Interviewer: The target is an arginine transporter from Alphaproteobacteria: MKTFAFAAALAVFSVPVIEAHAGPIESACLRSDRPGASRGLCGCIQNAADLTLTRGDQKQAARFFRDPHEAQEVRQSDRRRDAAFWERYRRFGATAEAFCS

The starting nanobody is: DVQLVESGGGLVQPGGSLRLSCAASGFTSLFDMLGWFRQAPGKEREFIGAITWFLGITYYADSEQGRFTISRDNSKNTLYLQMNSLRPEDTAVYYCAKKKPGAPDPTDPENYGYWGQGTLVTVSS

Designer: All structures and binding effects here come from computational prediction, not laboratory measurement.

Interviewer: Numbering each chain sequentially, the first mutant has asparagine in place of Leu30 and isoleucine in place of Thr52. Leu30, in the binder's CDR1 loop, rests on target Gly36 and Leu41, while Thr52 has no steady contact. Is it expected to keep, gain or lose binding?

Designer: It is likely to lose a great deal. No reliable bound arrangement emerges. Polar asparagine may suit target Leu41 poorly, but either change could be responsible.

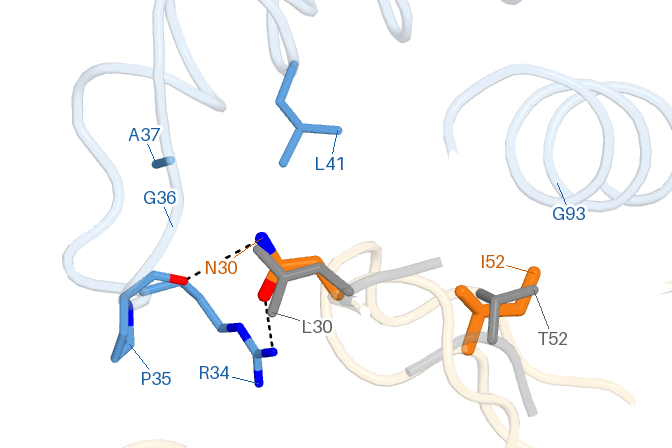
Asparagine in place of Leu30 and isoleucine in place of Thr52, with old side chains gray, new ones orange and target residues, including Gly36 and Leu41, blue. Throughout, dashed lines are the polar contacts of just the one model drawn; some don't hold up in repeat predictions, and the text doesn't count them.

Interviewer: Next come serine in place of Leu30, isoleucine in place of Phe54 and serine in place of Thr107, which has no steady contact. Phe54, in CDR2, nestles among target Cys29, Arg34, Ala37, Leu41 and Ile45, and its backbone hydrogen-bonds to Arg34. True or false: predicted binding changes very little.

Designer: False; it deteriorates sharply, with no dependable placement on the target. I suspect isoleucine cannot fill the space the aromatic ring occupies.

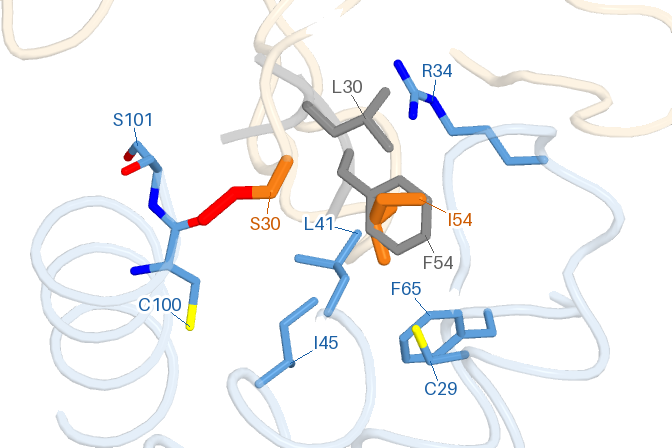
Isoleucine in place of Phe54 and serine in place of Leu30, with target Cys29, Arg34 and Leu41.

Interviewer: Take isoleucine in place of Phe54, tyrosine in place of Leu55 and aspartate in place of Tyr59. Leu55 touches target Ile45 and Phe92, and Tyr59 lies against target Arg90. Is the interaction likely to be reinforced?

Designer: No, likely badly undermined, and no clear complex forms. Aspartate could in principle pair with arginine, but altering three CDR2 contacts probably costs too much packing.

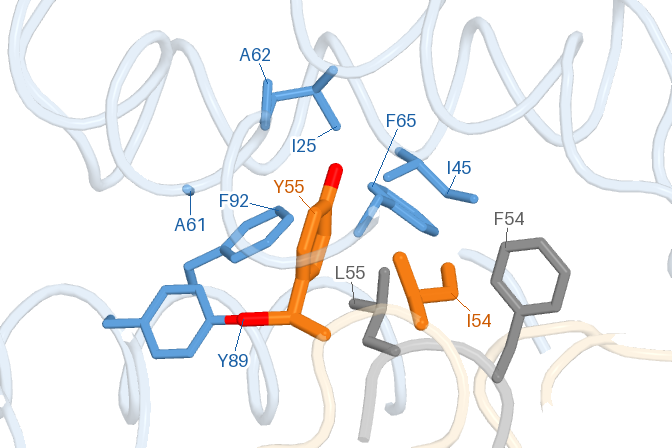
Tyrosine in place of Leu55 and isoleucine in place of Phe54, with target Ile45, Phe65 and Phe92.

Interviewer: What about methionine in place of Ser29, phenylalanine in place of Leu55 and arginine in place of Ile57? Ser29 grazes target Ser101, and Ile57 leans on target Tyr89 and Arg90. Is binding kept, gained or lost?

Designer: Much is likely lost, and the binder's position is uncertain. The new arginine may repel target Arg90, and phenylalanine may crowd its neighbours.

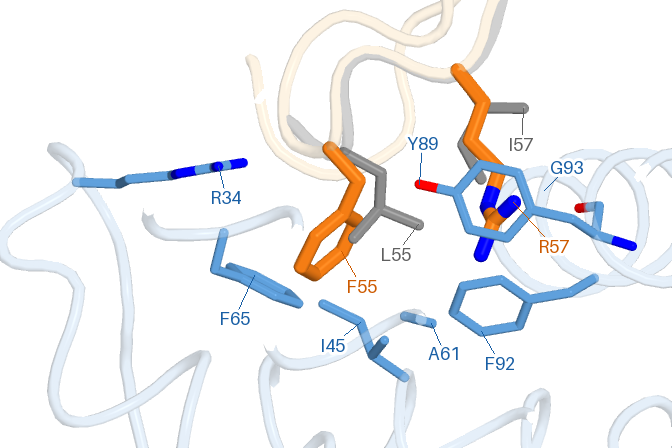
Phenylalanine in place of Leu55 and arginine in place of Ile57, overlaid on the earlier pose beside target Tyr89 and Phe92.

Interviewer: Now serine in place of Thr58, which brushes target Arg75, Trp86 and Arg90, and arginine in place of Pro101, a CDR3 residue without steady contact. True or false: binding stays much the same.

Designer: False; predicted binding falls steeply, leaving no trustworthy complex. Those faint contacts don't explain it, though losing proline might loosen the loop.

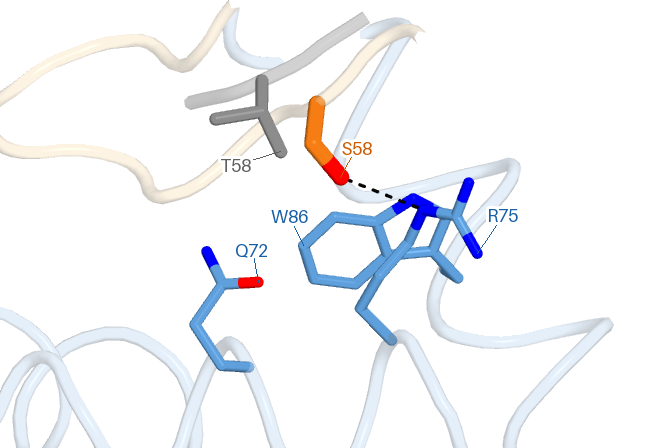
Serine in place of Thr58, with target Gln72, Arg75 and Trp86.

Interviewer: Consider serine in place of Leu30, isoleucine in place of Phe31 and valine in place of Ile57. Phe31 contacts target Leu41, Ile45, Ala96, Glu97, Cys100 and Ser101. Is the interaction likely to be reinforced?

Designer: Yes, likely greatly reinforced, and all three changes carry forward into the best design so far. Ser30 only skims the target, Ile31 meets target Ile45, Ala96 and Ser101, and Val57 meets target Tyr89 and Gly93. The backbones of binder Leu55 and Gly102 gain hydrogen bonds to target Arg34 and Glu97 respectively, and binder Asn74 reaches target Pro35. Smaller side chains may let the loops settle closer, though no single change can take the credit.

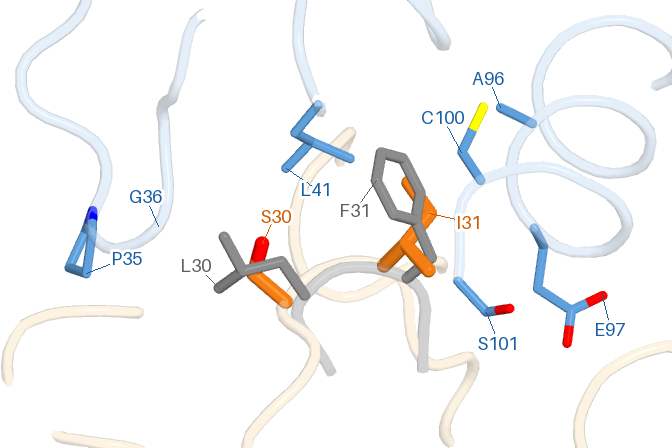
Isoleucine in place of Phe31 and serine in place of Leu30, with target Gly36, Leu41 and Ala96.

Interviewer: From there, take leucine in place of Ile31 and alanine in place of Val57, altering two of those contacts. Should this mutant keep, gain or lose binding?

Designer: It is likely to lose heavily, with no settled placement. Both changes remove beta branching, the fork next to the backbone, which may help these residues fit against the target's helices.

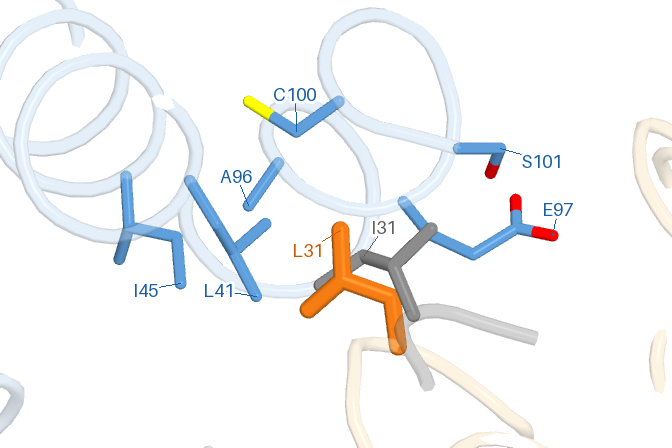
Leucine in place of Ile31, with target Ile45, Ala96 and Ser101.

Interviewer: Next are isoleucine in place of Leu55, leucine in place of Tyr59 and arginine in place of Lys100. Leu55 now touches target Ile45, Phe65 and Phe92, Tyr59 hydrogen-bonds to the target backbone at Arg90 and Ala94, and Lys100 grazes target Glu97. True or false: binding hardly changes.

Designer: False; it is predicted to deteriorate severely, without a credible complex. Leucine lacks tyrosine's hydrogen-bonding hydroxyl, which is one plausible cause.

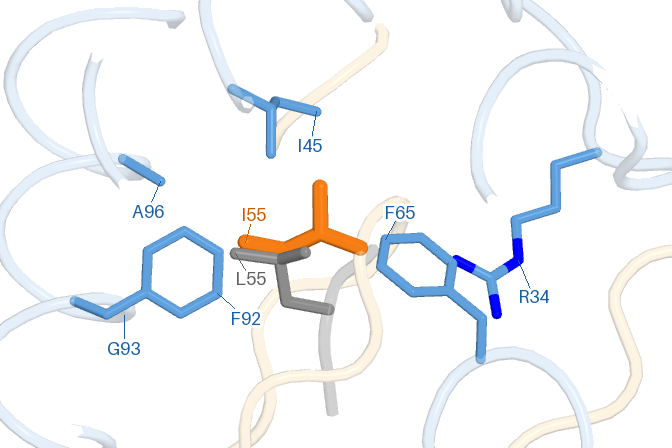
Isoleucine in place of Leu55, with target Ile45, Phe65 and Phe92.

Interviewer: Suppose leucine in place of Ile31 and alanine in place of Val57 come with valine in place of Thr52, which lightly touches target Gly93. Is the interaction reinforced?

Designer: No, likely far weaker than in the best design so far, with no reliable contacts to read. Valine apparently cannot make up for the other two changes.

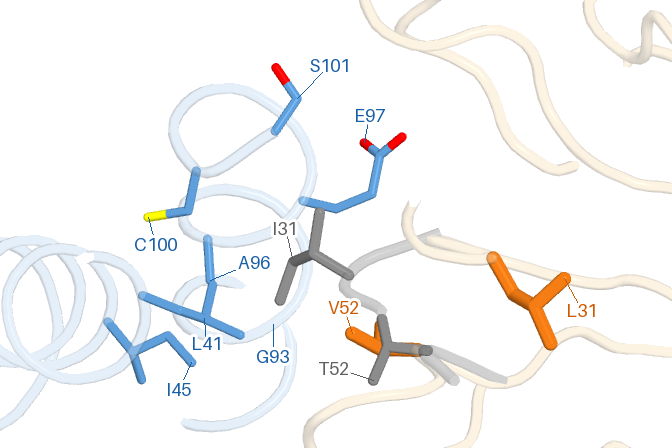
Leucine in place of Ile31 and valine in place of Thr52, overlaid on the earlier pose beside target Ile45 and Gly93.

Interviewer: And just leucine in place of Val57, which sits against target Tyr89 and Gly93? Is binding expected to be kept, gained or lost?

Designer: A large loss is expected, and the binder finds no convincing position. Leucine is hydrophobic too, so this site probably selects for shape, favoring a beta-branched residue.

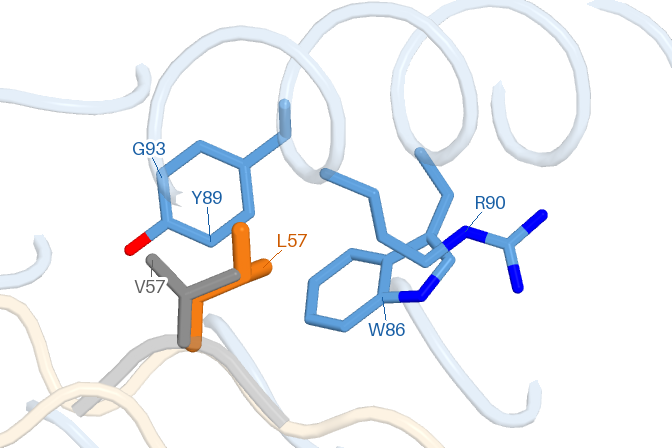
Leucine in place of Val57, overlaid on the earlier pose beside target Tyr89 and Gly93.

Interviewer: Now glutamine in place of Ser29, serine in place of Leu55 and phenylalanine in place of Tyr59. The old residues' target partners include Ser101, Phe92 and Arg90 respectively. True or false: these make little difference.

Designer: False; modelled binding drops a long way, and the complex is unresolved. Serine gives up hydrophobic bulk and phenylalanine gives up the hydroxyl, and either could matter.

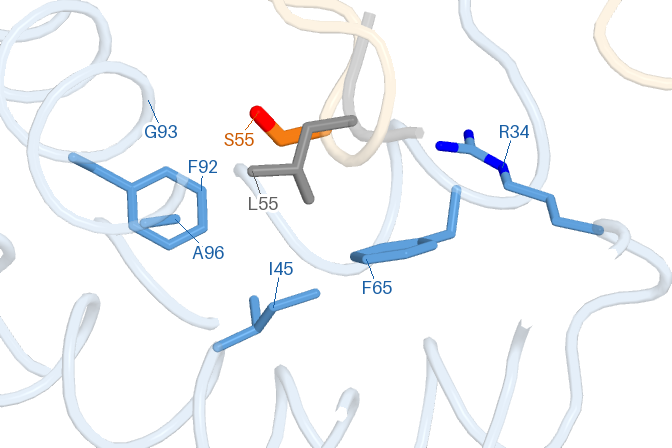
Serine in place of Leu55, overlaid on the earlier pose beside target Ile45, Phe65 and Phe92.

Interviewer: Is the interaction likely to be reinforced by serine in place of Leu55 with aspartate in place of Gly102, whose backbone bonds to target Glu97?

Designer: No, likely severely undermined, with no dependable arrangement. Besides the loss of leucine's packing, aspartate may bring a repelling charge near that glutamate.

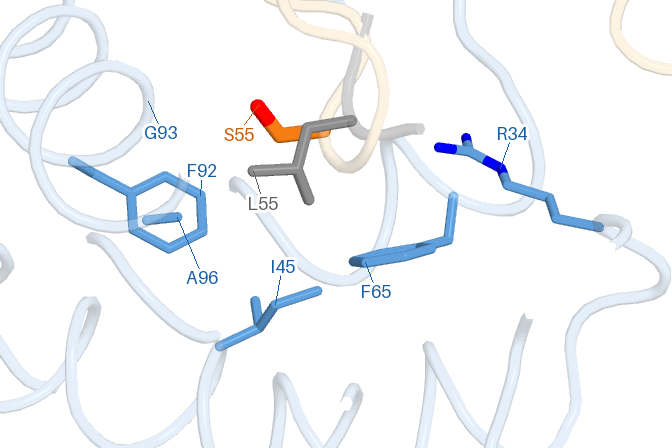
Serine in place of Leu55, overlaid on the earlier pose beside target Arg34, Ile45 and Phe92.

Interviewer: Take only phenylalanine in place of Leu55, amid target Ile45, Phe65 and Phe92. Does it keep, gain or lose binding?

Designer: It likely loses a great deal, and no clear complex emerges. The ring may be too bulky. Mutants with tyrosine, isoleucine or serine here also fare badly, albeit alongside other changes, which suggests a pocket fitted to leucine.

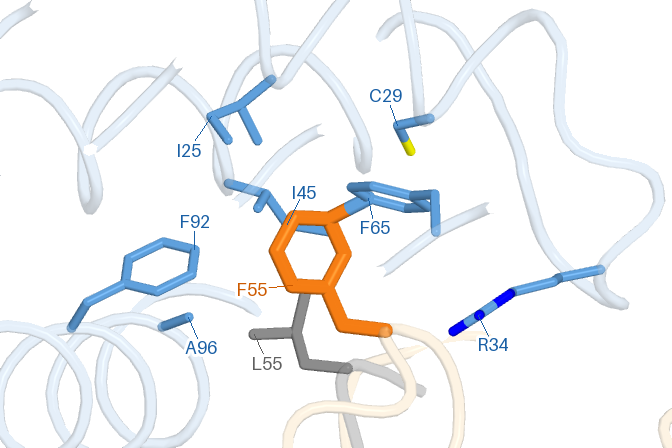
Phenylalanine in place of Leu55, with target Ile45, Phe65 and Phe92.

Interviewer: Then tyrosine in place of Ile31, which touches target Ile45 and Ala96, and glutamate in place of Val57, which touches target Tyr89. True or false: binding changes very little.

Designer: False; computed binding is far worse, and the placement is unreliable. Tyrosine may overfill its site, and glutamate's charge would be costly to bury.

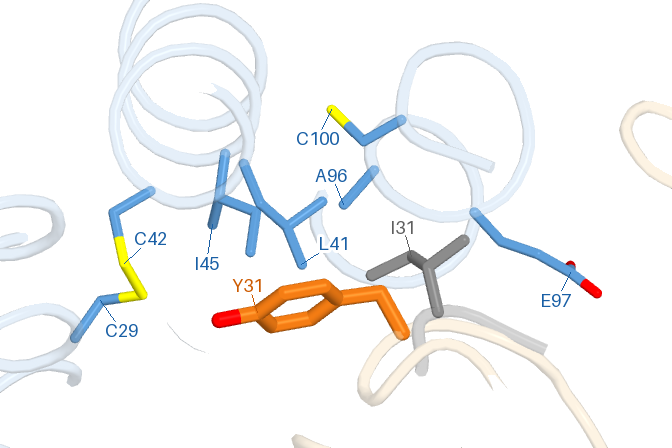
Tyrosine in place of Ile31, with target Leu41, Ile45 and Ala96.

Interviewer: What of tyrosine in place of Asp32, which has no steady contact, and isoleucine in place of Val57, beside target Tyr89 and Gly93? Is the interaction reinforced?

Designer: Yes, likely reinforced, and both changes join the best design so far. Ile57 presses on target Tyr89, Arg90 and Phe92, while Tyr32 just brushes target Glu97. The binder loses Leu55's hydrogen bond and Asn74's contact. Isoleucine adds a carbon while keeping beta branching, and removing aspartate may ease repulsion near target Glu97, so either could contribute.

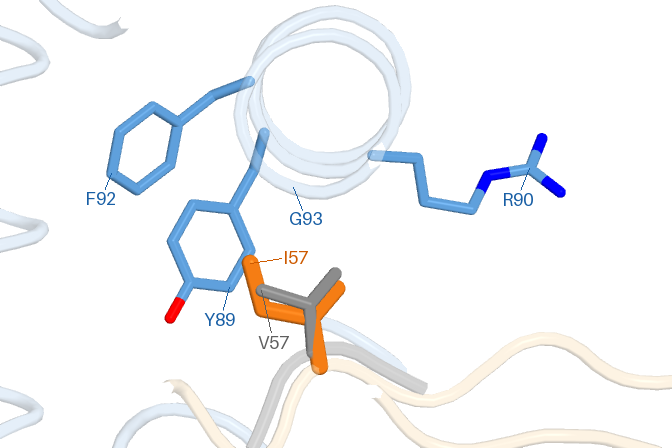
Isoleucine in place of Val57, with target Tyr89, Arg90 and Phe92.

Interviewer: Next, isoleucine in place of Ser29, leucine in place of Phe54 and alanine in place of Gly102. Ser29 still grazes target Ser101, Phe54 fills the site around target Leu41, and Gly102 bonds to target Glu97. Is binding kept, gained or lost?

Designer: Much is likely lost, and the binder shifts. Leu54 keeps its bond to target Arg34 but moves toward target Phe65, Phe92 and Glu97. Ile29 has no steady contact, and Ala102 merely grazes target Ala98. Binder Ser30 gains hydrogen bonds, yet Ile31 loses target Leu41, Ile45 and Cys100. The ring and the glycine may both help keep the binder seated.

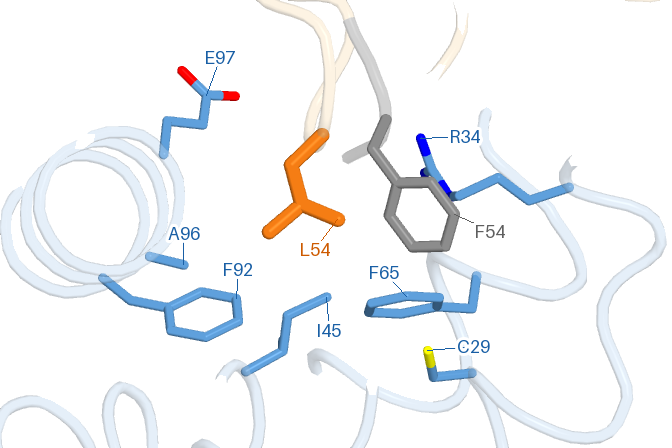
Leucine in place of Phe54, with target Arg34, Ile45, Phe65 and Phe92.

Interviewer: True or false: leucine in place of Pro104, a CDR3 residue with no steady contact, changes binding very little.

Designer: False; predicted binding improves, making this the best design so far. Leu104 rests on target Ala98, and binder Gly102 gains a backbone-to-backbone hydrogen bond with that alanine, although binder Tyr60 leaves target Arg75. Leucine probably adds hydrophobic reach while freeing the loop from proline's constraint.

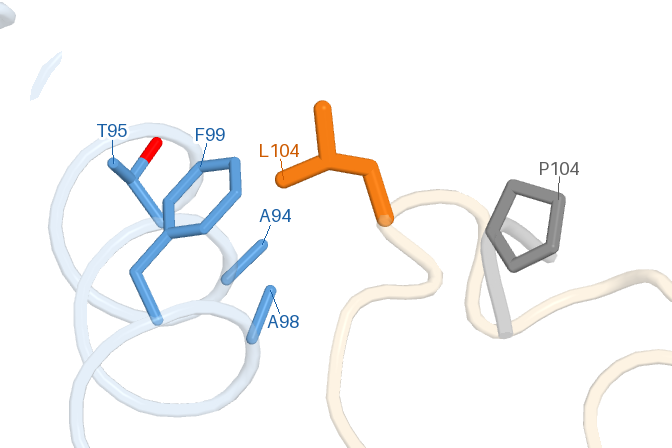
Leucine in place of Pro104, with target Thr95, Ala98 and Phe99.

Interviewer: Consider valine in place of Tyr32, valine in place of Thr58 and methionine in place of Tyr59. Tyr32 skims target Glu97, Thr58 skims target Arg75 and Arg90, and Tyr59 both packs against and bonds to target Arg90 and Ala94. Is the interaction reinforced?

Designer: No, likely strongly undermined. Val32 still skims target Glu97, and Val58 and Tyr60 engage target Arg75, but Met59 keeps only the packing against target Arg90. Binder Ile57 loses that arginine, and Gly102 loses its bond to target Ala98. The missing hydrogen bonds plausibly outweigh the new contacts.

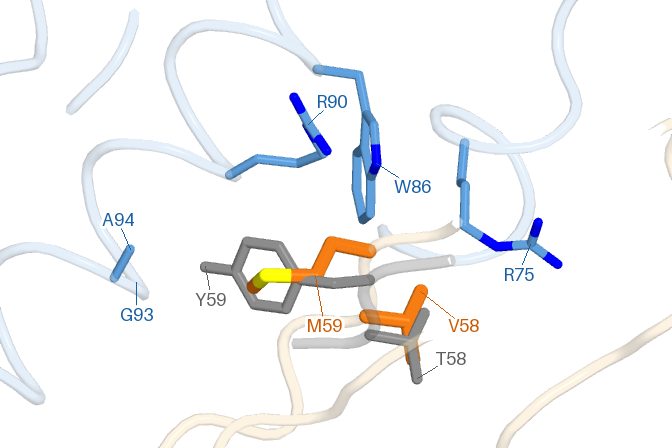
Methionine in place of Tyr59 and valine in place of Thr58, with target Arg75, Arg90 and Ala94.

Interviewer: Which design is best overall?

Designer: The one carrying Ser30, Ile31, Tyr32 and Leu104, with position 57 back at isoleucine. It is predicted to bind far better than the start: DVQLVESGGGLVQPGGSLRLSCAASGFTSSIYMLGWFRQAPGKEREFIGAITWFLGITYYADSEQGRFTISRDNSKNTLYLQMNSLRPEDTAVYYCAKKKPGALDPTDPENYGYWGQGTLVTVSS

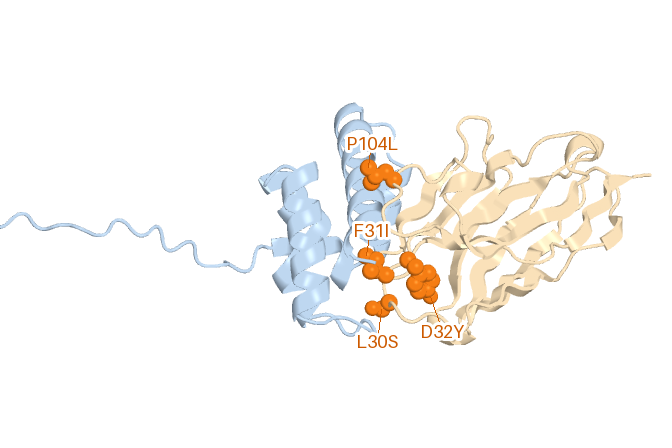
The final complex, with the target pale blue, the binder pale orange and side chains that differ from the start as orange spheres.

Interviewer: So what does this target want from a binder?

Designer: The predictions favor closely fitted hydrophobic side chains: isoleucine at binder position 31 and phenylalanine at 54 against target Leu41 and Ile45, leucine at 55 against target Phe65 and Phe92, and isoleucine or valine at 57 beside target Tyr89. Around that core, they favor the hydrogen bonds of binder Tyr59 and Gly102, and Leu104 on target Ala98. Target Glu97 is met by binder Met33 and a salt bridge from binder Lys99.

The clearest things to avoid are phenylalanine at 55 and leucine at 57, each enough alone to cut predicted binding sharply. Combined changes also argue, less directly, against polar or charged residues in the core, and against giving up the ring at 54, the hydroxyl at 59 or the glycine at 102.